Mutations in a minibinder against an Aestuariibaculum T9SS type A sorting domain-containing protein

A helical methionine, together with a phenylalanine and a tyrosine, marks the binding site on this target, a T9SS type A sorting domain-containing protein from Aestuariibaculum. The 80-residue binder meets the site with helices 1, 2 and 4. All structures and binding effects here, however plausible, are computed rather than measured.

Target sequence: MKQIYFLFLIALFGANQMFAQPCPESGGAIQNGTVIVFYYPNAATDCSSMPASITVTDNVTTNASTFSLDTDACGNTIASYTLTTGDALSGQGFEVTTGFDSNCSYSDGTLPVEAFELMGKDLKIYPSPVVKGNEIELAFGFTTSAKIEVYNITGKLVLIDNIEESASKSINISSLVNGLYMVKIGADYGTITRKIVISK

Starting binder: DPFFAALHIILYLRARGGITKRTLKQLLFMIRDKTEDEEFKREAEELIEEVKKAESLEDLIEIADKASNVILEILKKEAQ

Here is the predicted structure of the unmutated complex.
């Protein structure tokens, strides 16, 4: 009687733990459609919770393939899967049909929101506020090329400059009166916007 | 994570026909300058040189695929 009770309770508890993980937040195919990379920075998922094998249907060919977890390439925020059976993905999107708690659809042609902002998250513009002097420094932390535009609070463009293959740029602001300004840094695939204050 | 953002940008550009010397070089500069691993820096520099020598879209796509692999290896190391 007691032992049957205990085994029954273990079975109920174990059944609750059999739920598959939710779809990774982002994913895409690389290496000519032979590797899938998933990114899940906000999930409490780790490598032990990821399916060992997934079935994937390509959006163009509609063919199904099997991908296996790369156990040496799995962590708290990223996992990769390598093709083990079937054809490589076309690079035009795919659907994962087994392994997760639902079907998971991914488009290879969708740019993450603010991708350039994420690349340049460590961008520093100093000094701010500008209390003396006539220059500000933009420090990116990596070599880039971009257009720099400064707008006043009315939205008027008041200064243009550029960075060409450099990790930093000094901008002369002697023509700008005291106030709040928006600095827009534009590259081929995104923009970064920062606020500066001139208070001399 | 800036390396994962770079990987998504490569995938986006590849899908849209936006792989060019300019766009690929920009991504490789970021990889070279942000990684602290000297081997990954050297790999990025080699790919930058390959971009300069590229003569076709097919050459650039091959270099983009190599860059994706370097980014993946960086991300794997960060996950450890």

Each mutant is made from the incumbent, the best design so far, and compared with it. Mutated residues always belong to the binder.

1. Phe4 to Leu and His8 to Lys alter helix 1, where Phe4 rests on target Ser26 and Tyr39, and His8 on target Pro112. In silico, affinity is on par with the incumbent's, and neither mutation is kept. Both new residues touch Tyr39 and Lys8 retains Pro112, perhaps offsetting the loss of Ser26.

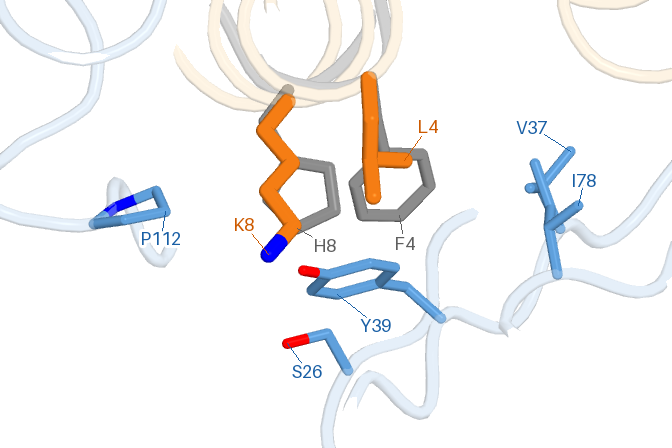
Phe4 to Leu and His8 to Lys, with old side chains gray, new ones orange, and target residues including Tyr39 and Pro112 blue. Throughout, dashed lines are the polar contacts of just the one model drawn; some don't hold up in repeat predictions, and the text doesn't count them.

2. Leu27 to Gln in helix 2 replaces a contact with target Met119 and Tyr189, and Ser68 to Leu in helix 4 one with target Ile30. The pair likely loses on binding and is dropped. No reliable complex emerges; a polar amide may suit the greasy patch poorly, or Leu68 may crowd Ile30.

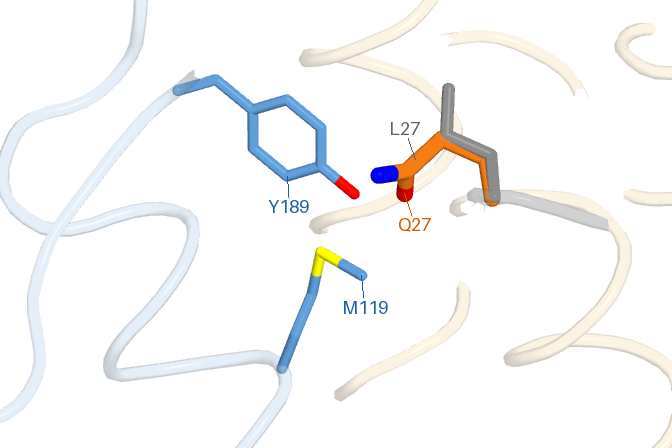
Leu27 to Gln, overlaid on the incumbent's pose, with target Met119 and Tyr189.

3. Thr23 to Ser trims a helix 2 residue lying against target Asp188. The mutant likely ranks alongside the incumbent as a binder and is not kept. Ser23 has no lasting contact, while binder Ala15 gains target Asp108. The threonine's methyl group appears dispensable.

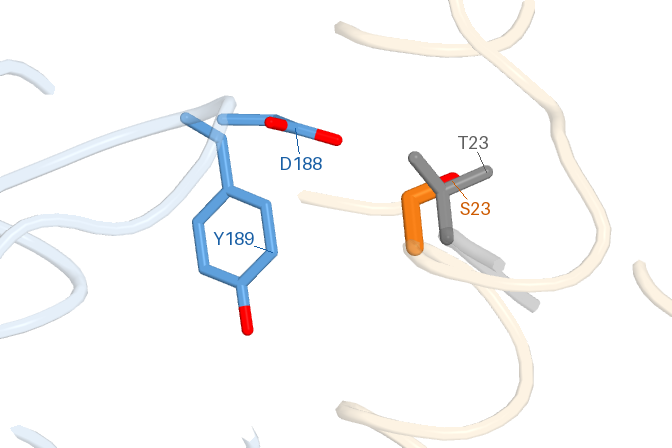
Thr23 to Ser, with target Asp188 and Tyr189.

4. Asp1 to Trp comes with Asp33 to Leu. The N-terminal Asp1 grazes target Tyr39; Asp33, in helix 2, touches target Phe142 and hydrogen-bonds to the backbone and side chain of target Thr143. In the model, the pair renders the binder less sticky, so the incumbent stays. The binding geometry is uncertain, but leucine's side chain cannot make those bonds, a plausible cause.

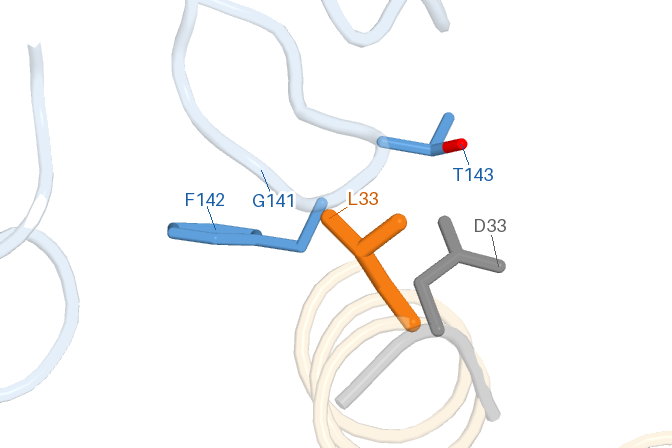
Asp33 to Leu, overlaid on the incumbent's pose, with target Phe142 and Thr143.

5. Leu27 to Tyr and Leu72 to Phe enlarge two residues, the first against target Met119 and Tyr189, the second, in helix 4, against target Ile30 and Val37. Their predicted effect is to reduce binding, and both are discarded. The mutant cannot be placed reliably; either ring may be too bulky for a space that fits leucine.

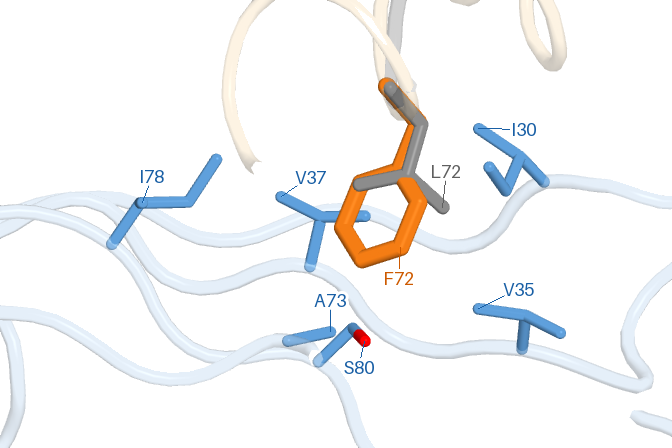
Leu72 to Phe, overlaid on the incumbent's pose, with target Ile30 and Val37.

6. His8 to Asn and Thr23 to His change the neighbors of target Pro112 and Asp188, respectively. Predicted recognition of the target about equals the incumbent's, and neither is kept. Asn8 still touches Pro112, and His23 adds a hydrogen bond to Asp188, which may do little more than replace one to water.

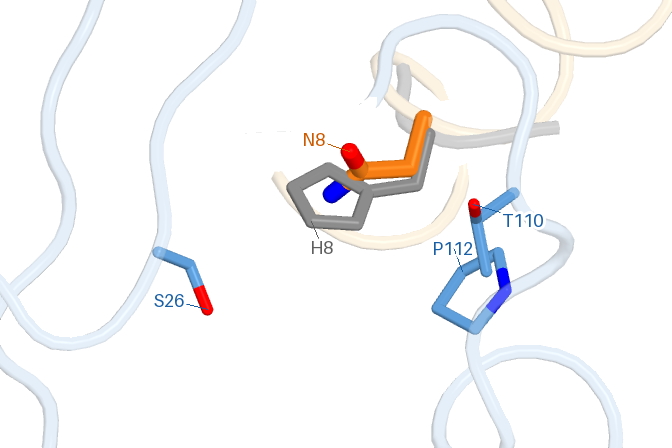
His8 to Asn, with target Ser26, Thr110 and Pro112.

7. Met30 to Tyr changes a helix 2 residue lying on target Met119 and Phe142, and Glu78 to Gln a helix 4 residue with no stable contact. In silico, affinity improves greatly, and this mutant becomes the incumbent. Tyr30 keeps both contacts and hydrogen-bonds to the Met119 backbone, Gln78 only brushes target Asn76, and binder Phe4 leaves target Ser26. A ring that both packs and bonds is the likelier explanation, though neither mutation is tested alone.

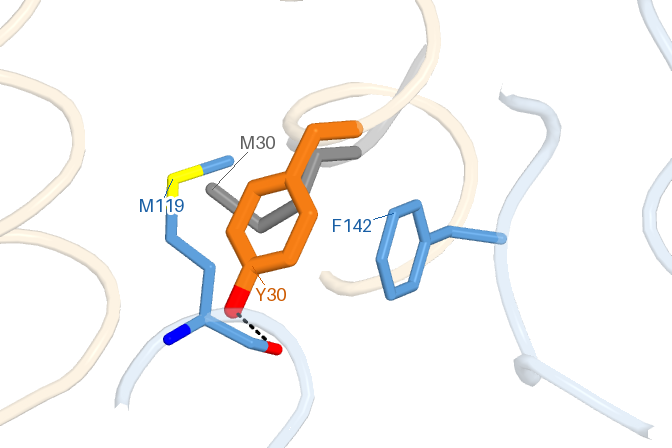
Met30 to Tyr, with target Met119 and Phe142.

8. Lys25 to Trp replaces the helix 2 residue that forms a salt bridge with target Glu165. Against the incumbent, it likely loses heavily on binding and is dropped. No dependable pose is found. The missing charge pair is the simplest explanation, although the indole's bulk may contribute.

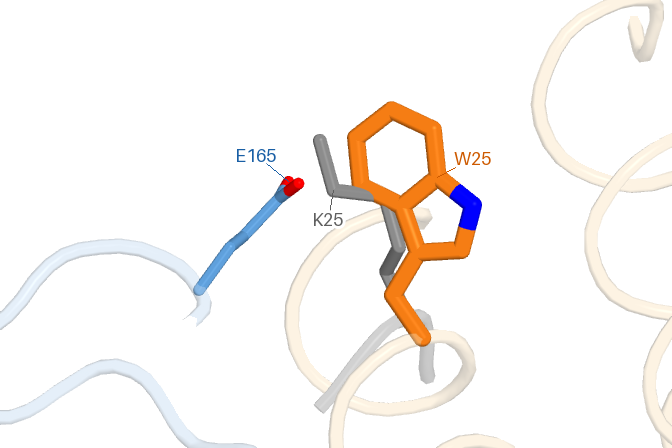
Lys25 to Trp, with target Glu165.

9. Phe4 to Leu comes with Ala79 to Trp. Phe4 now lies on target Val37, Phe38 and Tyr39, while Ala79, in helix 4, skims target Cys74 through Asn76. The mutant likely ranks far below the incumbent as a binder and is discarded. Leu4 touches target Tyr39 and Ile78, and Trp79 covers target Ala73 through Asn76 and Ile78, but binder Asp1, Ala5 and Ile9 lose contacts. Since mutant 1 tolerates Leu4, the tryptophan may be levering helix 1 out of place.

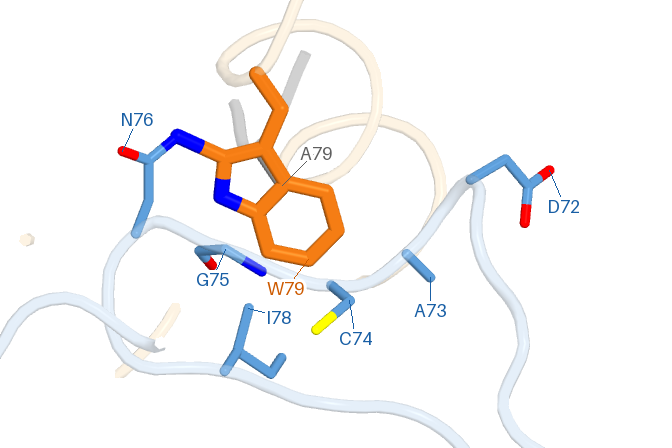
Ala79 to Trp, with target Asp72 through Asn76 and Ile78.

10. Arg22 to Ile changes the helix 2 residue salt-bridged to target Asp188. In the model, it renders the binder far less sticky, and the incumbent stays. No trustworthy complex results, probably because a short hydrocarbon cannot pair with the carboxylate.

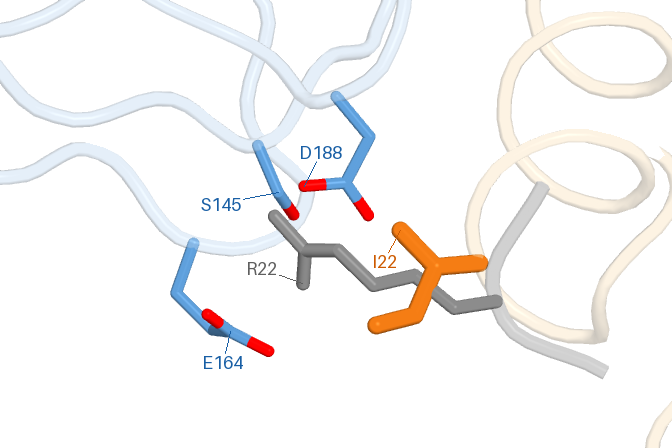
Arg22 to Ile, with target Ser145, Glu164 and Asp188.

11. Tyr12 to Trp enlarges a helix 1 ring resting on target Gly109 and Leu111. Its predicted effect is to improve binding, making this the incumbent. Trp12 also reaches target Thr110 and Tyr189, while binder Leu27 regains target Met119 and binder Gln26 eases off Tyr189. The broader ring seems to help by spanning two target loops.

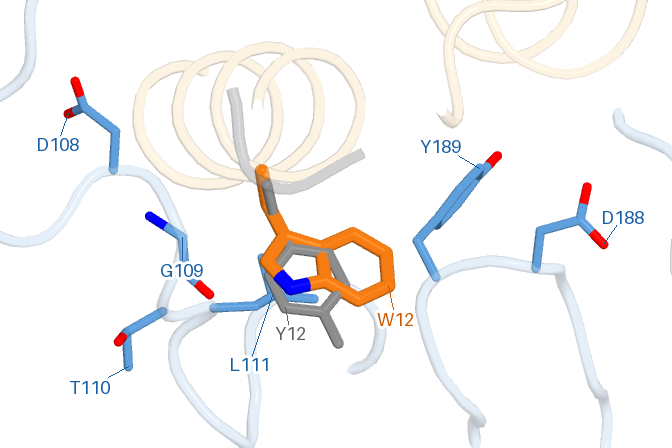
Tyr12 to Trp, with target Gly109, Thr110, Leu111 and Tyr189.

12. His8 to Lys, beside target Pro112, is paired with Glu73 to Lys, at a helix 4 position without a persistent contact. Predicted recognition improves over the incumbent's, and both are carried forward. Lys8 keeps Pro112, forms a salt bridge with target Asp108 and hydrogen-bonds to the backbone of target Gly27; Lys73 remains unengaged. The new bonds may explain the gain, but Lys8 lacks them in mutant 1, so context seems to matter, and Lys73 could act through overall charge.

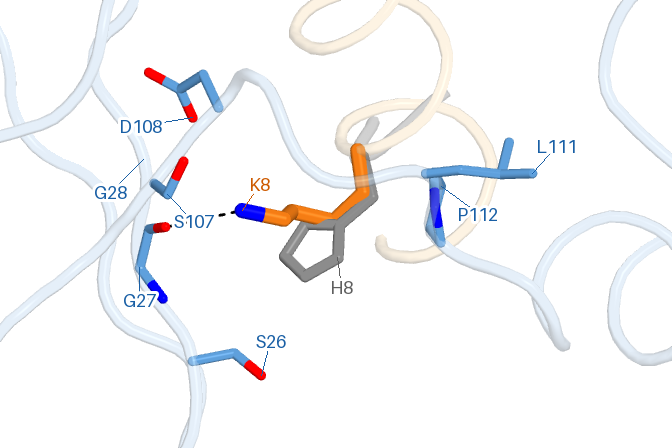
His8 to Lys, with target Gly27, Asp108 and Pro112.

13. Arg32 to Tyr and Asp33 to Glu alter helix 2 neighbors that both hydrogen-bond to target Thr143. In silico, affinity declines sharply, and neither is kept. Tyr32 finds no stable partner, Glu33 retains only target Phe142, and binder Pro2 and Ala6 lose contacts. Losing the Thr143 bonds is the probable cause: glutamate preserves the charge but appears too long.

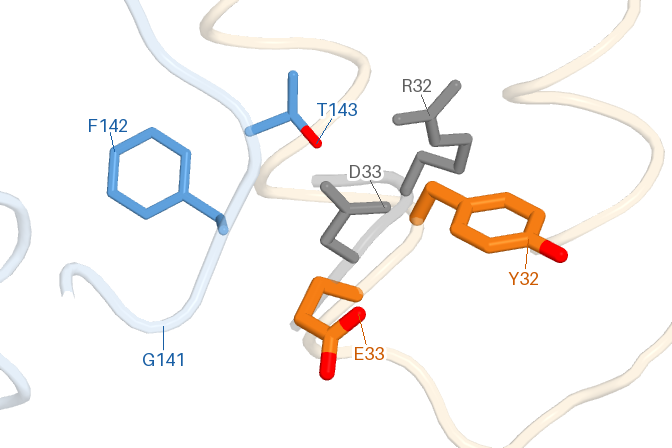
Arg32 to Tyr and Asp33 to Glu, with target Phe142 and Thr143.

14. Lys8 to Leu replaces the partner of target Gly27, Asp108 and Pro112, and Arg32 to Lys a partner of target Thr143. The pair likely loses on binding by a wide margin and is dropped. No convincing pose is available. Leucine cannot bridge to Asp108, and lysine may not reproduce arginine's reach, so either could be responsible.

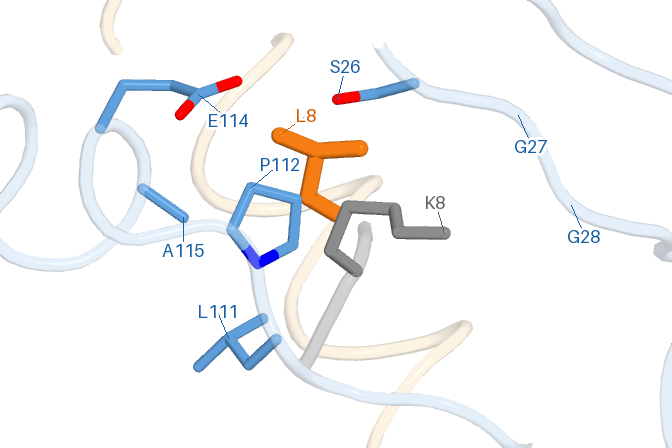
Lys8 to Leu, with target Gly27, Leu111 and Pro112.

15. Phe4 to Arg comes with Lys34 to Leu. Phe4 sits on target Ser26 and Tyr39; Lys34, in helix 2, touches target Phe142 and forms a salt bridge with target Asp122. The mutant likely ranks far below the incumbent as a binder and is discarded. Its placement is unresolved, but a charge on an aromatic surface and a broken ion pair could each be costly.

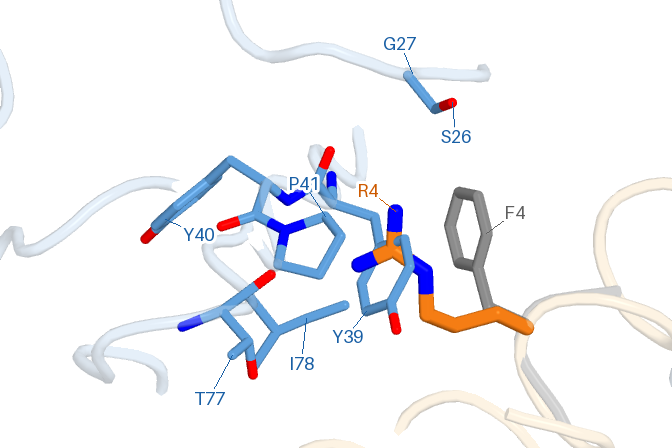
Phe4 to Arg, overlaid on the incumbent's pose, with target Ser26 and Tyr39.

16. Gln26 to Met and Asp33 to Asn both fall in helix 2. Gln26 lightly touches target Thr143, Ser145, Asp188 and Tyr189, while Asp33 holds target Phe142 and Thr143. In the model, the pair renders the binder much less sticky and is not kept. Met26 rests on Ser145 and Asn33 preserves the aspartate's contacts, so local contacts do not explain the drop. Farther off, binder Lys8 loses its salt bridge to target Asp108 and binder Pro2 leaves target Lys121.

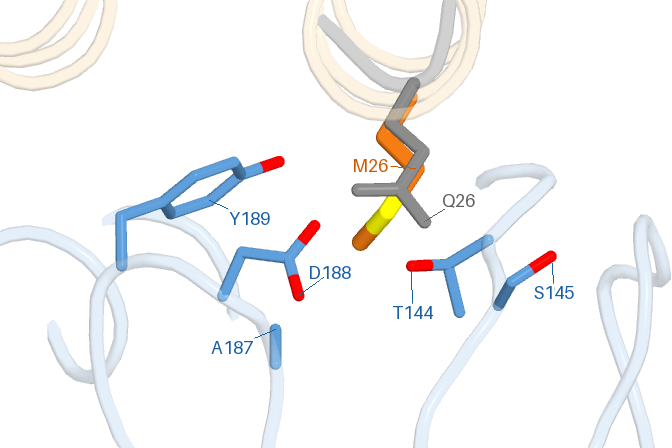
Gln26 to Met, with target Ser145, Asp188 and Tyr189.

The best design is mutant 12, which carries His8 to Lys, Tyr12 to Trp, Met30 to Tyr, Glu73 to Lys and Glu78 to Gln. It is predicted to bind far better than the start, with a confidently modelled interface.

Final binder: DPFFAALKIILWLRARGGITKRTLKQLLFYIRDKTEDEEFKREAEELIEEVKKAESLEDLIEIADKASNVILKILKKQAQ

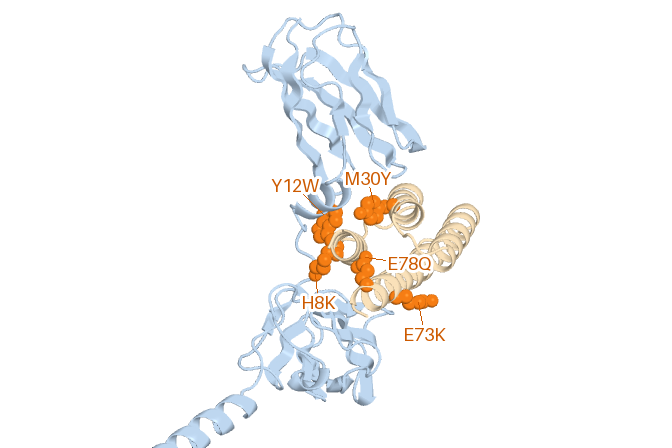
The final complex, with the target pale blue, the binder pale orange and the mutated side chains as orange spheres.

The predictions favor a binder with a hydrophobic center supported by specific polar partners. Centrally, that means Tyr30 against target Met119 and Phe142, Trp12 between target Leu111 and Tyr189, leucine-sized side chains at binder positions 27 and 72, and a nonpolar one at 4. Positive charges at binder positions 22 and 25 pair with target Asp188 and Glu165, each supported by a single mutation. Evidence from paired mutations also favors Lys8 and Lys34 opposite target Asp108 and Asp122, and Arg32 and Asp33 at target Thr143. Binder position 23 is permissive. The predictions argue against trading salt bridges for hydrophobic side chains and, less directly, against a bulky residue at 79 or even conservative changes at 32 and 33.